# A minibinder against a Bacillales polyketide cyclase family protein

The target was a Bacillales protein, or possibly one domain of it, from the polyketide cyclase / dehydrase and lipid transport family.

Target sequence: MPIKQYHFETNWQFEADIEQIWGLINEFNYGDWWKGLDSKRIGESSVKIGVGDRFKLFFHTKLPYQLSFESEVVKVNSPTYLEIKAFGELEGSGIWKLSQKGSITHVQCIWNVNSNKKWMNTLAPLLRPAFVWNHNQVMNEGAKGISDSLGVRLVSL

Starting minibinder, 63 residues: QFDFDDEDADEFDLEEFAENEDFDPDELEEMIAFLRYVLRNLNGLFSPKVKRAIAKILRILRR

In silico complex, binder last:
Amino acid sequence: MPIKQYHFETNWQFEADIEQIWGLINEFNYGDWWKGLDSKRIGESSVKIGVGDRFKLFFHTKLPYQLSFESEVVKVNSPTYLEIKAFGELEGSGIWKLSQKGSITHVQCIWNVNSNKKWMNTLAPLLRPAFVWNHNQVMNEGAKGISDSLGVRLVSL
Amino acid sequence: QFDFDDEDADEFDLEEFAENEDFDPDELEEMIAFLRYVLRNLNGLFSPKVKRAIAKILRILRR
């Protein structure tokens, strides 16, 4: 895999109805519940995510650097599937898949991105584990953010 | 799910890095802050060999 390319799969399980989880993901205000991630809507929009909607994301992580990129929604099948394309300092695609069995909702997030940040790519041969660690911290904060925001149990990360 | 080891440290060419280092001041500031953070807070992710390589990179950047 090219040194600037990253593939992440994250799986969360919540004791919650799928519509509760989807409602948070289908909002444009990720900064309200996802510590370390801010988002801003680009252009005029409805309350929920639809195809063609765009937003800018800013990572404000524990690591002392920032990343930003734009996302555009390319496919939405409420409440189970959201696909975005990303461009900017991260370039590629992201997919959210949700399913519910009984009282448990499973959330899968799949990221396939290239970094376009010069110094990160220069240091990646040595320091890729720190960048991977940071992604995992961001995703753990997302899971905690959902659990705290909805008052539902996070069954597993 | 990430899994890097000392073999990745062996592949990092410090002389090439020093010869080709050309970052603007904002990038240098981020790099230095990041590397210091890693040594202080993430030392458990890396072997002593990788940590020594990080320290050498910091000296190059602060020259």

The target's site was largely nonpolar. A helical stretch presented Trp119, Thr122, Leu123, Pro125, Leu126, Leu127, Pro129, Ala130 and Trp133, preceded by Lys117 and Lys118. Alongside lay a loop running from Lys62 to Gln66.

All structures and binding effects were computed rather than measured. Each step introduced two mutations into the reference, the best binder so far, which was initially the starting design.

## Step 1: F23V and L45A

The F23V/L45A variant was predicted to be a far worse binder than the reference. The binder's loop residue Phe23 had rested against target Lys118, Trp119 and Thr122, and Leu45, in helix 3, against target Trp133. Neither smaller replacement held a steady contact, and binder Asp22 lost its backbone hydrogen bond to target Lys118. Stripping packing from both ends of the site probably explained the large loss.

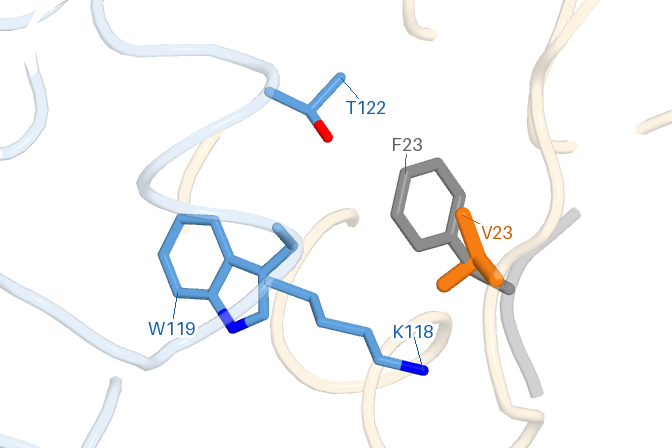
F23V beside target Lys118, Trp119 and Thr122, with the old side chain gray, the new one orange and target residues blue. Each close-up shows one of several predicted models, with close polar atoms joined by dashes; the text goes by what most predictions agree on, which may be fewer bonds.

## Step 2: F23L and E27Q

For F23L with E27Q, the computed consequence for complex formation was a loss. On the binder, Leu23 still reached target Lys118 and Trp119 but no longer Thr122, while Gln27 in helix 3 kept the glutamate's contact with target Trp119. Leucine may have covered this patch less well than an aromatic ring, although the lost charge could also have mattered.

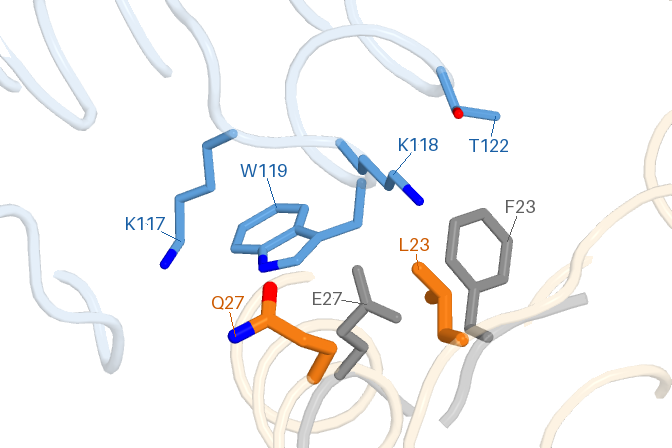
F23L and E27Q with target Lys117, Lys118, Trp119 and Thr122.

## Step 3: F4E and V50W

Next came F4E and V50W. Relative to the reference, modelled affinity was lowered. In binder helix 1, Phe4 had lain against target Arg128 and Pro129, whereas glutamate found no lasting partner. Trp50, in binder helix 4, kept the valine's contact with target Leu126 and added Pro129, apparently without making up for the missing ring.

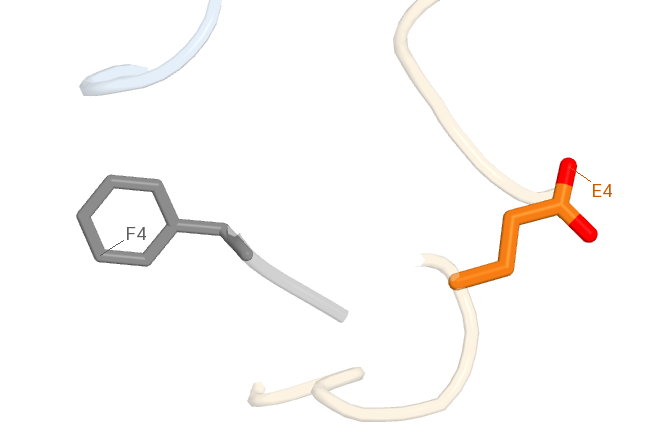
F4E, with the old binder superimposed on the new pose and no target residue near enough to draw.

## Step 4: D22R and E30Q

With D22R and E30Q made, binding was expected to be comparable, and the reference stayed. The binder's loop position 22 kept its hydrogen bond to target Lys118, as a backbone interaction can. In helix 3, Gln30 retained packing and a hydrogen bond with target Trp119, but gave up the glutamate's salt bridge to target Lys117, hydrogen bond to the Gln66 backbone and contact with Tyr65. The charge therefore seemed dispensable in this pairing.

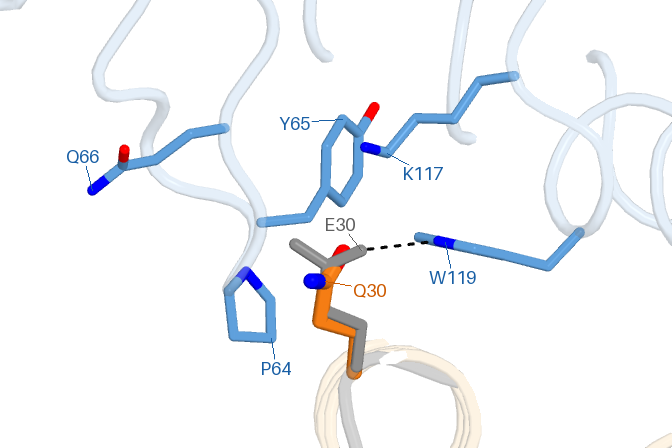
E30Q with target Pro64, Tyr65, Gln66, Lys117 and Trp119.

## Step 5: E27D and M31N

The E27D/M31N variant's engagement with the target was predicted to fade. Both helix 3 positions still touched target Trp119, but binder Met31 had also spanned to target Leu123, which the short, polar asparagine did not. The binder's Asp22 and Phe23 also lost hold of target Lys118. A long nonpolar side chain probably suited position 31 better, though its effect was not isolated.

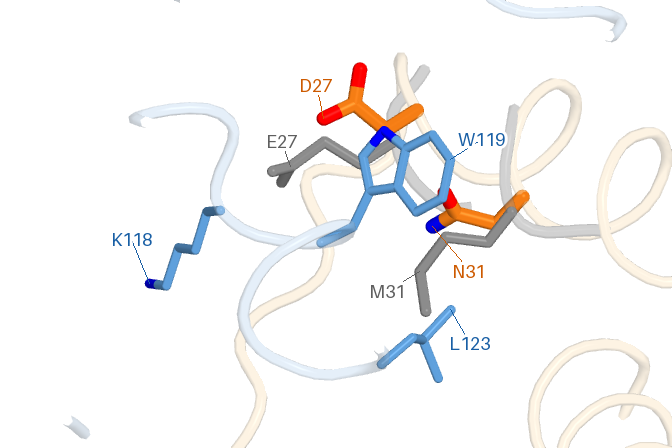
M31N and E27D with target Lys118, Trp119 and Leu123.

## Step 6: F34Y and Y37A

Modelling F34Y with Y37A suggested poorer binding. In binder helix 3, Phe34 had sat among target Leu63, Tyr65, Trp119, Leu123, Leu127, Ala130 and Phe131; tyrosine lost Leu123 and Ala130 and gained Pro64. Binder Tyr37 had covered target Lys62, Leu63 and Pro64, of which alanine reached only the proline. Either a hydroxyl in nonpolar surroundings or the uncovered loop could have been responsible.

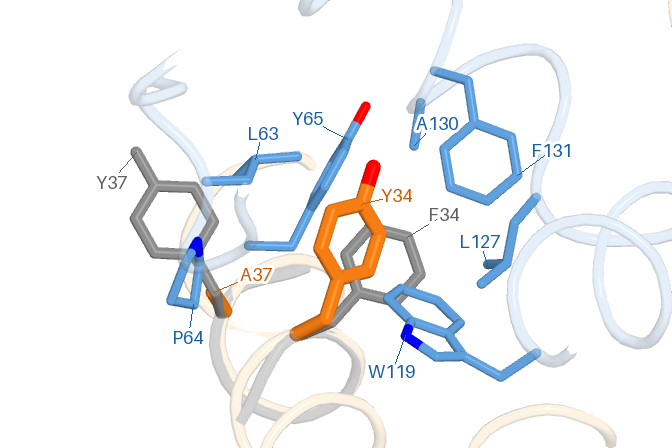
F34Y and Y37A with target Leu63, Pro64, Tyr65, Trp119, Leu127, Ala130 and Phe131.

## Step 7: D8M and F34V

The D8M/F34V variant was a better predicted binder and became the reference. In binder helix 1, Asp8 had only grazed target Pro125, whereas methionine packed against its nonpolar ring. Binder Val34 covered less than phenylalanine had, touching target Pro64, Tyr65 and Trp119, but its neighbours Leu35 and Val38 now reached target Leu127. Less bulk may have let helix 3 settle differently, though the methionine could equally have supplied the gain.

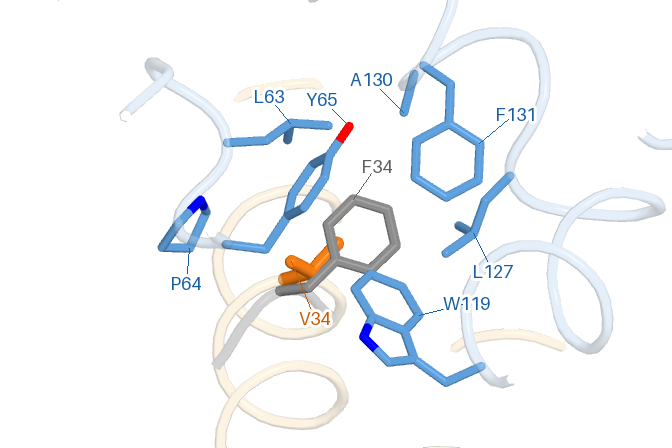
F34V with target Leu63, Pro64, Tyr65, Trp119, Leu127, Ala130 and Phe131.

## Step 8: D10K and N43P

D10K and N43P made no appreciable difference to computed complex formation and were not kept. Neither binder position, in helices 1 and 3 respectively, had a steady target partner before or after. That probably explained the tolerance of a charge reversal and even a proline, which often disturbs a helix.

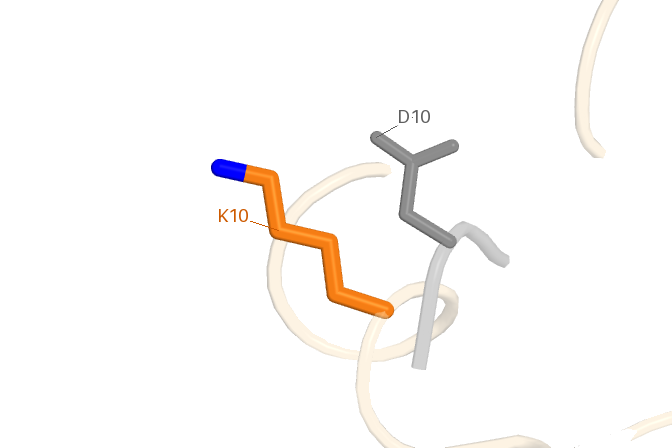
D10K, with no target residue close enough to be shown.

## Step 9: A9L and R63Q

The next pair was A9L and R63Q. Predicted affinity was neither clearly raised nor lowered, so the reference stood. In binder helix 1, Leu9 packed against target Leu126, which alanine had merely brushed, but binder Val50 and Ala53 lost that same partner. One nonpolar contact seemed to substitute for others. The binder's terminal residue 63 remained off the interface.

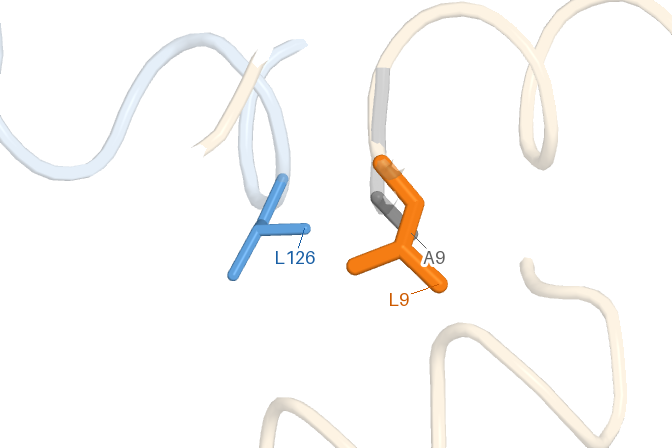
A9L beside target Leu126.

## Step 10: D5Q and I57V

With D5Q and I57V introduced, binding was expected to be better, and both were carried forward. In binder helix 1, Gln5 lay against target Pro129, which aspartate had hardly reached. In helix 4, Ile57 had packed against target Leu123, while valine only skimmed Leu123 and Leu126. A longer, neutral side chain plausibly suited the proline surface, but neither mutation was tested alone.

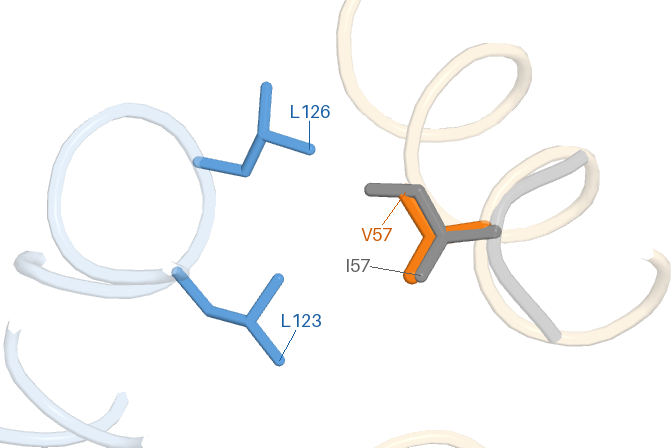
I57V with target Leu123 and Leu126.

## Step 11: E30L and V34W

The E30L/V34W variant's modelled engagement weakened relative to the new reference. Binder Leu30 touched only target Tyr65, losing all the glutamate's polar bonds and its contact with target Trp119. Binder Trp34 kept Trp119 but exchanged target Pro64 and Tyr65 for Leu63, Ala130, Phe131 and Asn134. The binder's Glu27 and Tyr37 lost contacts too, suggesting that the bulky indole may have displaced helix 3.

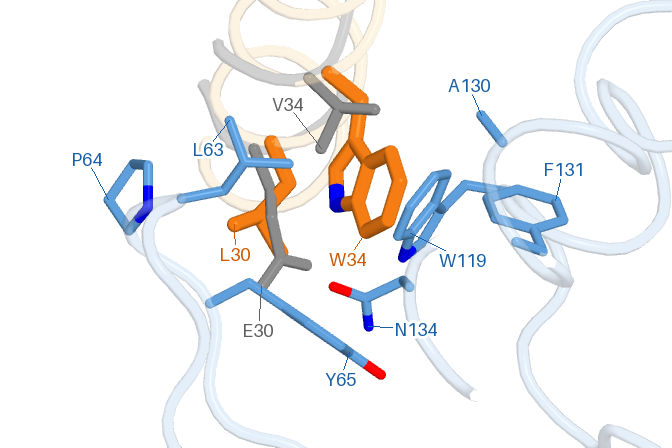
V34W and E30L with target Leu63, Pro64, Tyr65, Trp119, Ala130, Phe131 and Asn134.

## Step 12: K49R and R52E

Modelling K49R with R52E suggested essentially unchanged binding, and neither was adopted. These positions in binder helix 4 made no lasting target contact in either form. As in step 8, reversing a charge outside the interface appeared to matter little.

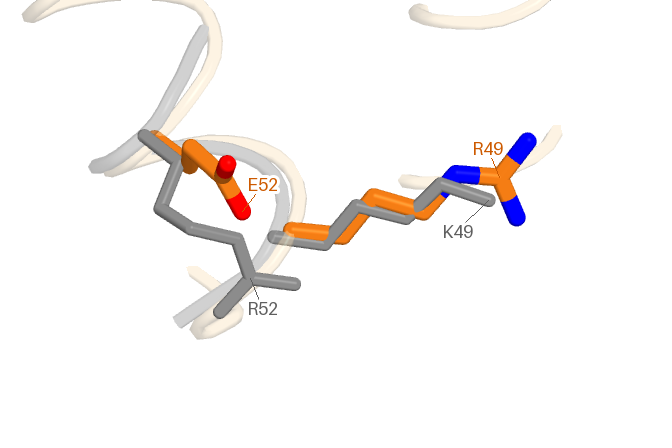
K49R and R52E, with no target residue within drawing distance.

## Step 13: F12V and F17S

The F12V/F17S variant was computed to be a worse binder than the reference. The binder's loop residue Phe12 had covered target Leu123, Pro125 and Leu126, and valine held none of them. Phe17, in binder helix 2, had met target Thr122 and Leu123, while serine only grazed the threonine. New packing by binder Leu14 and a hydrogen bond from Glu21 to target Thr122 apparently could not replace the two rings.

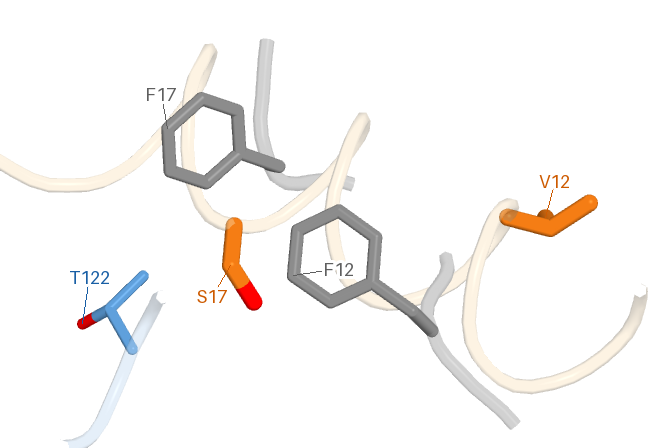
F12V and F17S near target Thr122, with the old binder superimposed on the new pose.

## Step 14: A9L and D10K

A9L with D10K had little predicted consequence for complex formation, leaving the reference in place. This time binder Leu9, like alanine, only brushed target Pro125 and Leu126, and position 10 stayed out of contact. Binder Met8 lost its packing against target Pro125, which hinted that this contact was not essential.

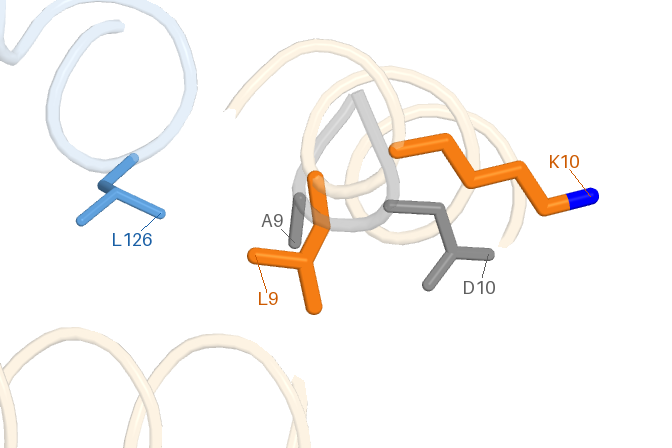
A9L and D10K near target Leu126.

## Step 15: A9F and L45V

A9F was then paired with L45V. Relative to the reference, computed affinity fell. Binder Phe9 turned a glancing contact with target Leu126 into packing, while Val45 met target Pro129 instead of Trp133. The binder's Met8, Leu35 and Val38 each lost a contact. Together with step 1, this suggested that position 45 needed leucine's reach to the tryptophan, although crowding by Phe9 remained possible.

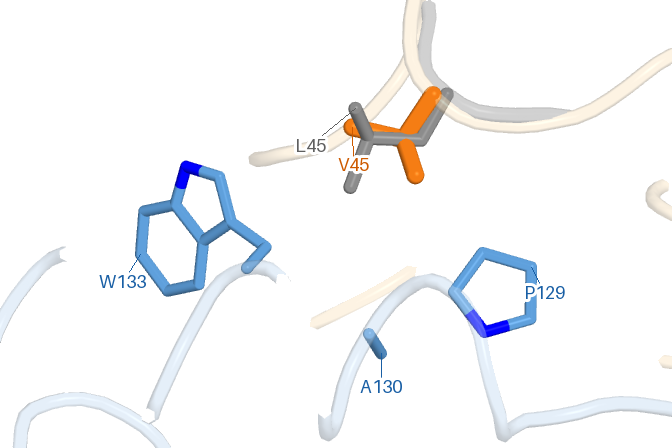
L45V with target Pro129, Ala130 and Trp133.

## Step 16: F12N and Y37F

Once F12N and Y37F were made, binding was expected to be poorer. The binder's polar Asn12 let go of target Leu123, Pro125 and Leu126, and, as in step 13, binder Gln5 and Met8 lost their proline partners. Binder Phe37 preserved the tyrosine's contacts with target Leu63, Pro64 and Trp133 and added Lys62, making position 12 the likelier cause.

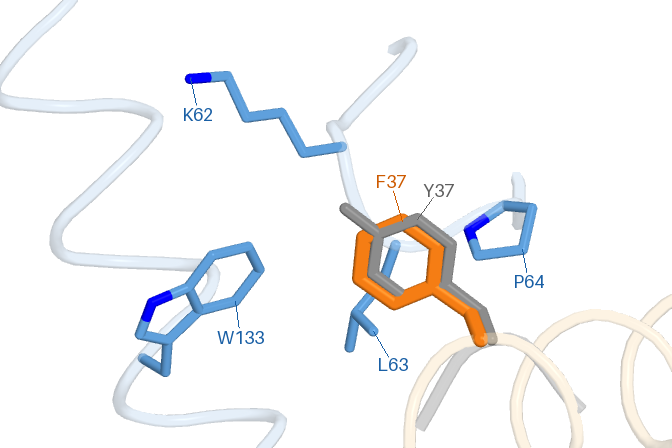
Y37F with target Lys62, Leu63, Pro64 and Trp133.

## Step 17: A9L and N43A

The A9L/N43A variant's engagement was predicted to remain steady, and it was set aside. Binder Leu9 again only skimmed target Pro125 and Leu126, and position 43 had no partner either way. Leucine at position 9 had thus brought no evident benefit in any pairing.

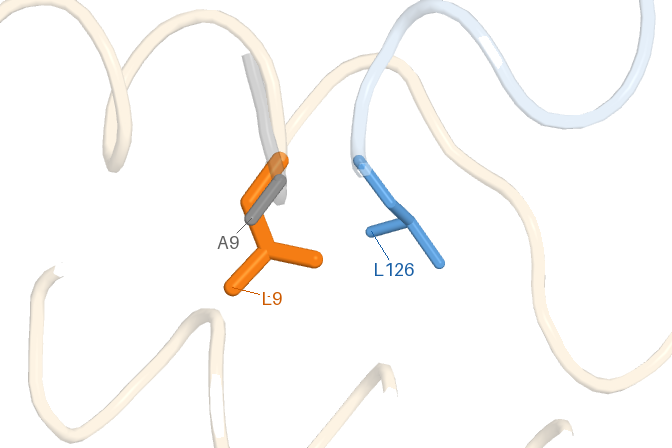
A9L next to target Leu126.

## Step 18: E30I and L42I

Modelling E30I with L42I suggested similar binding, so the reference was retained. Binder Ile30 lost the glutamate's polar bonds and its contact with target Tyr65 but, unlike Leu30 earlier, still lay against target Trp119. Further along helix 3, Ile42 kept the leucine's contact with target Trp133 and added Ala130. Covering Trp119 may have mattered more than the salt bridge, unless Ile42 masked a cost.

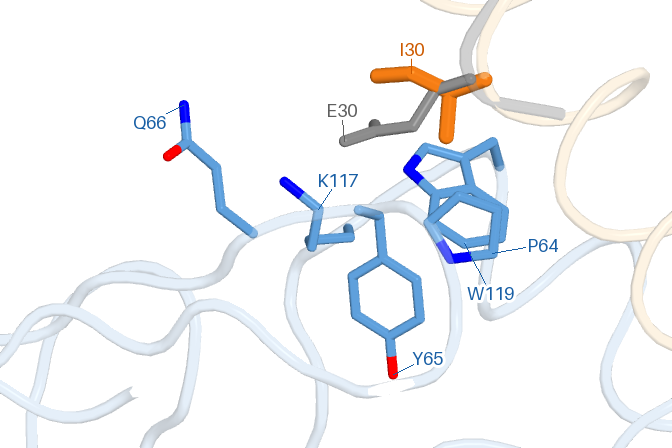
E30I with target Pro64, Tyr65, Gln66, Lys117 and Trp119.

## Step 19: Q5N and I54M

The Q5N/I54M variant was predicted to bind about as well as the reference and did not replace it. Binder Asn5 stayed against target Pro129 and added hydrogen bonds to the backbone of Pro125 and Leu126. In helix 4, Met54 extended the isoleucine's contact with target Leu127 to Leu126, while binder Leu35 lost target Leu123. The contacts did not clearly explain why these additions brought no gain.

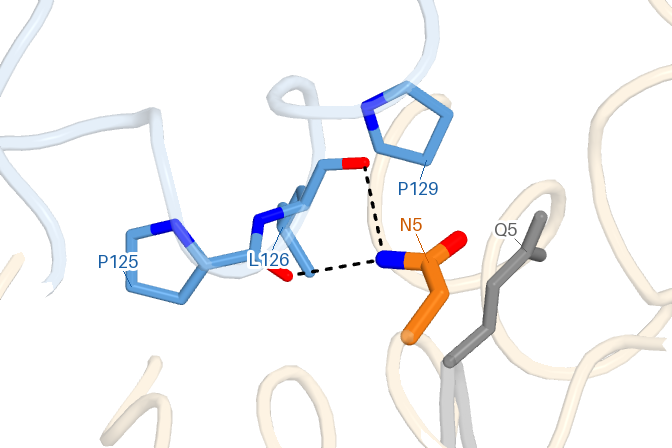
Q5N with target Pro125, Leu126 and Pro129.

## The resulting design

The best design was the reference from step 10, carrying D5Q, D8M, F34V and I57V. It was predicted to bind far better than the start, with a confidently modelled interface.

Final sequence: QFDFQDEMADEFDLEEFAENEDFDPDELEEMIAVLRYVLRNLNGLFSPKVKRAIAKVLRILRR

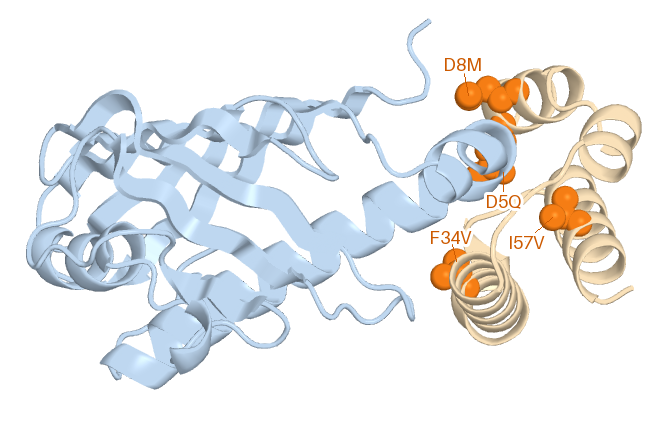
The whole final complex, with the target pale blue, the binder pale orange and side chains that differ from the start as orange spheres.

## What this target wanted from a binder

The predictions favored broad nonpolar coverage, although paired mutations left each position's role an inference. The binder's Phe12, Phe17 and Phe23 laid aromatic rings along the target from Trp119 to Leu126. Binder helix 3 supplied a long Met31 across target Trp119 and Leu123, a compact Val34 and an aromatic residue 37 against the target loop, Leu35 and Val38 at target Leu127, and Leu42 and Leu45 at target Trp133. Binder position 30 accepted glutamate, glutamine or isoleucine, each touching target Trp119. Near the target's prolines, the favored designs carried a neutral amide at position 5 and methionine at 8 in place of aspartates.

The predictions disfavored designs that removed the rings at binder positions 4, 12, 17, 23 or 37, shortened Met31 or Leu45, or placed tyrosine or tryptophan at 34. Charge changes away from the interface offered no evident advantage.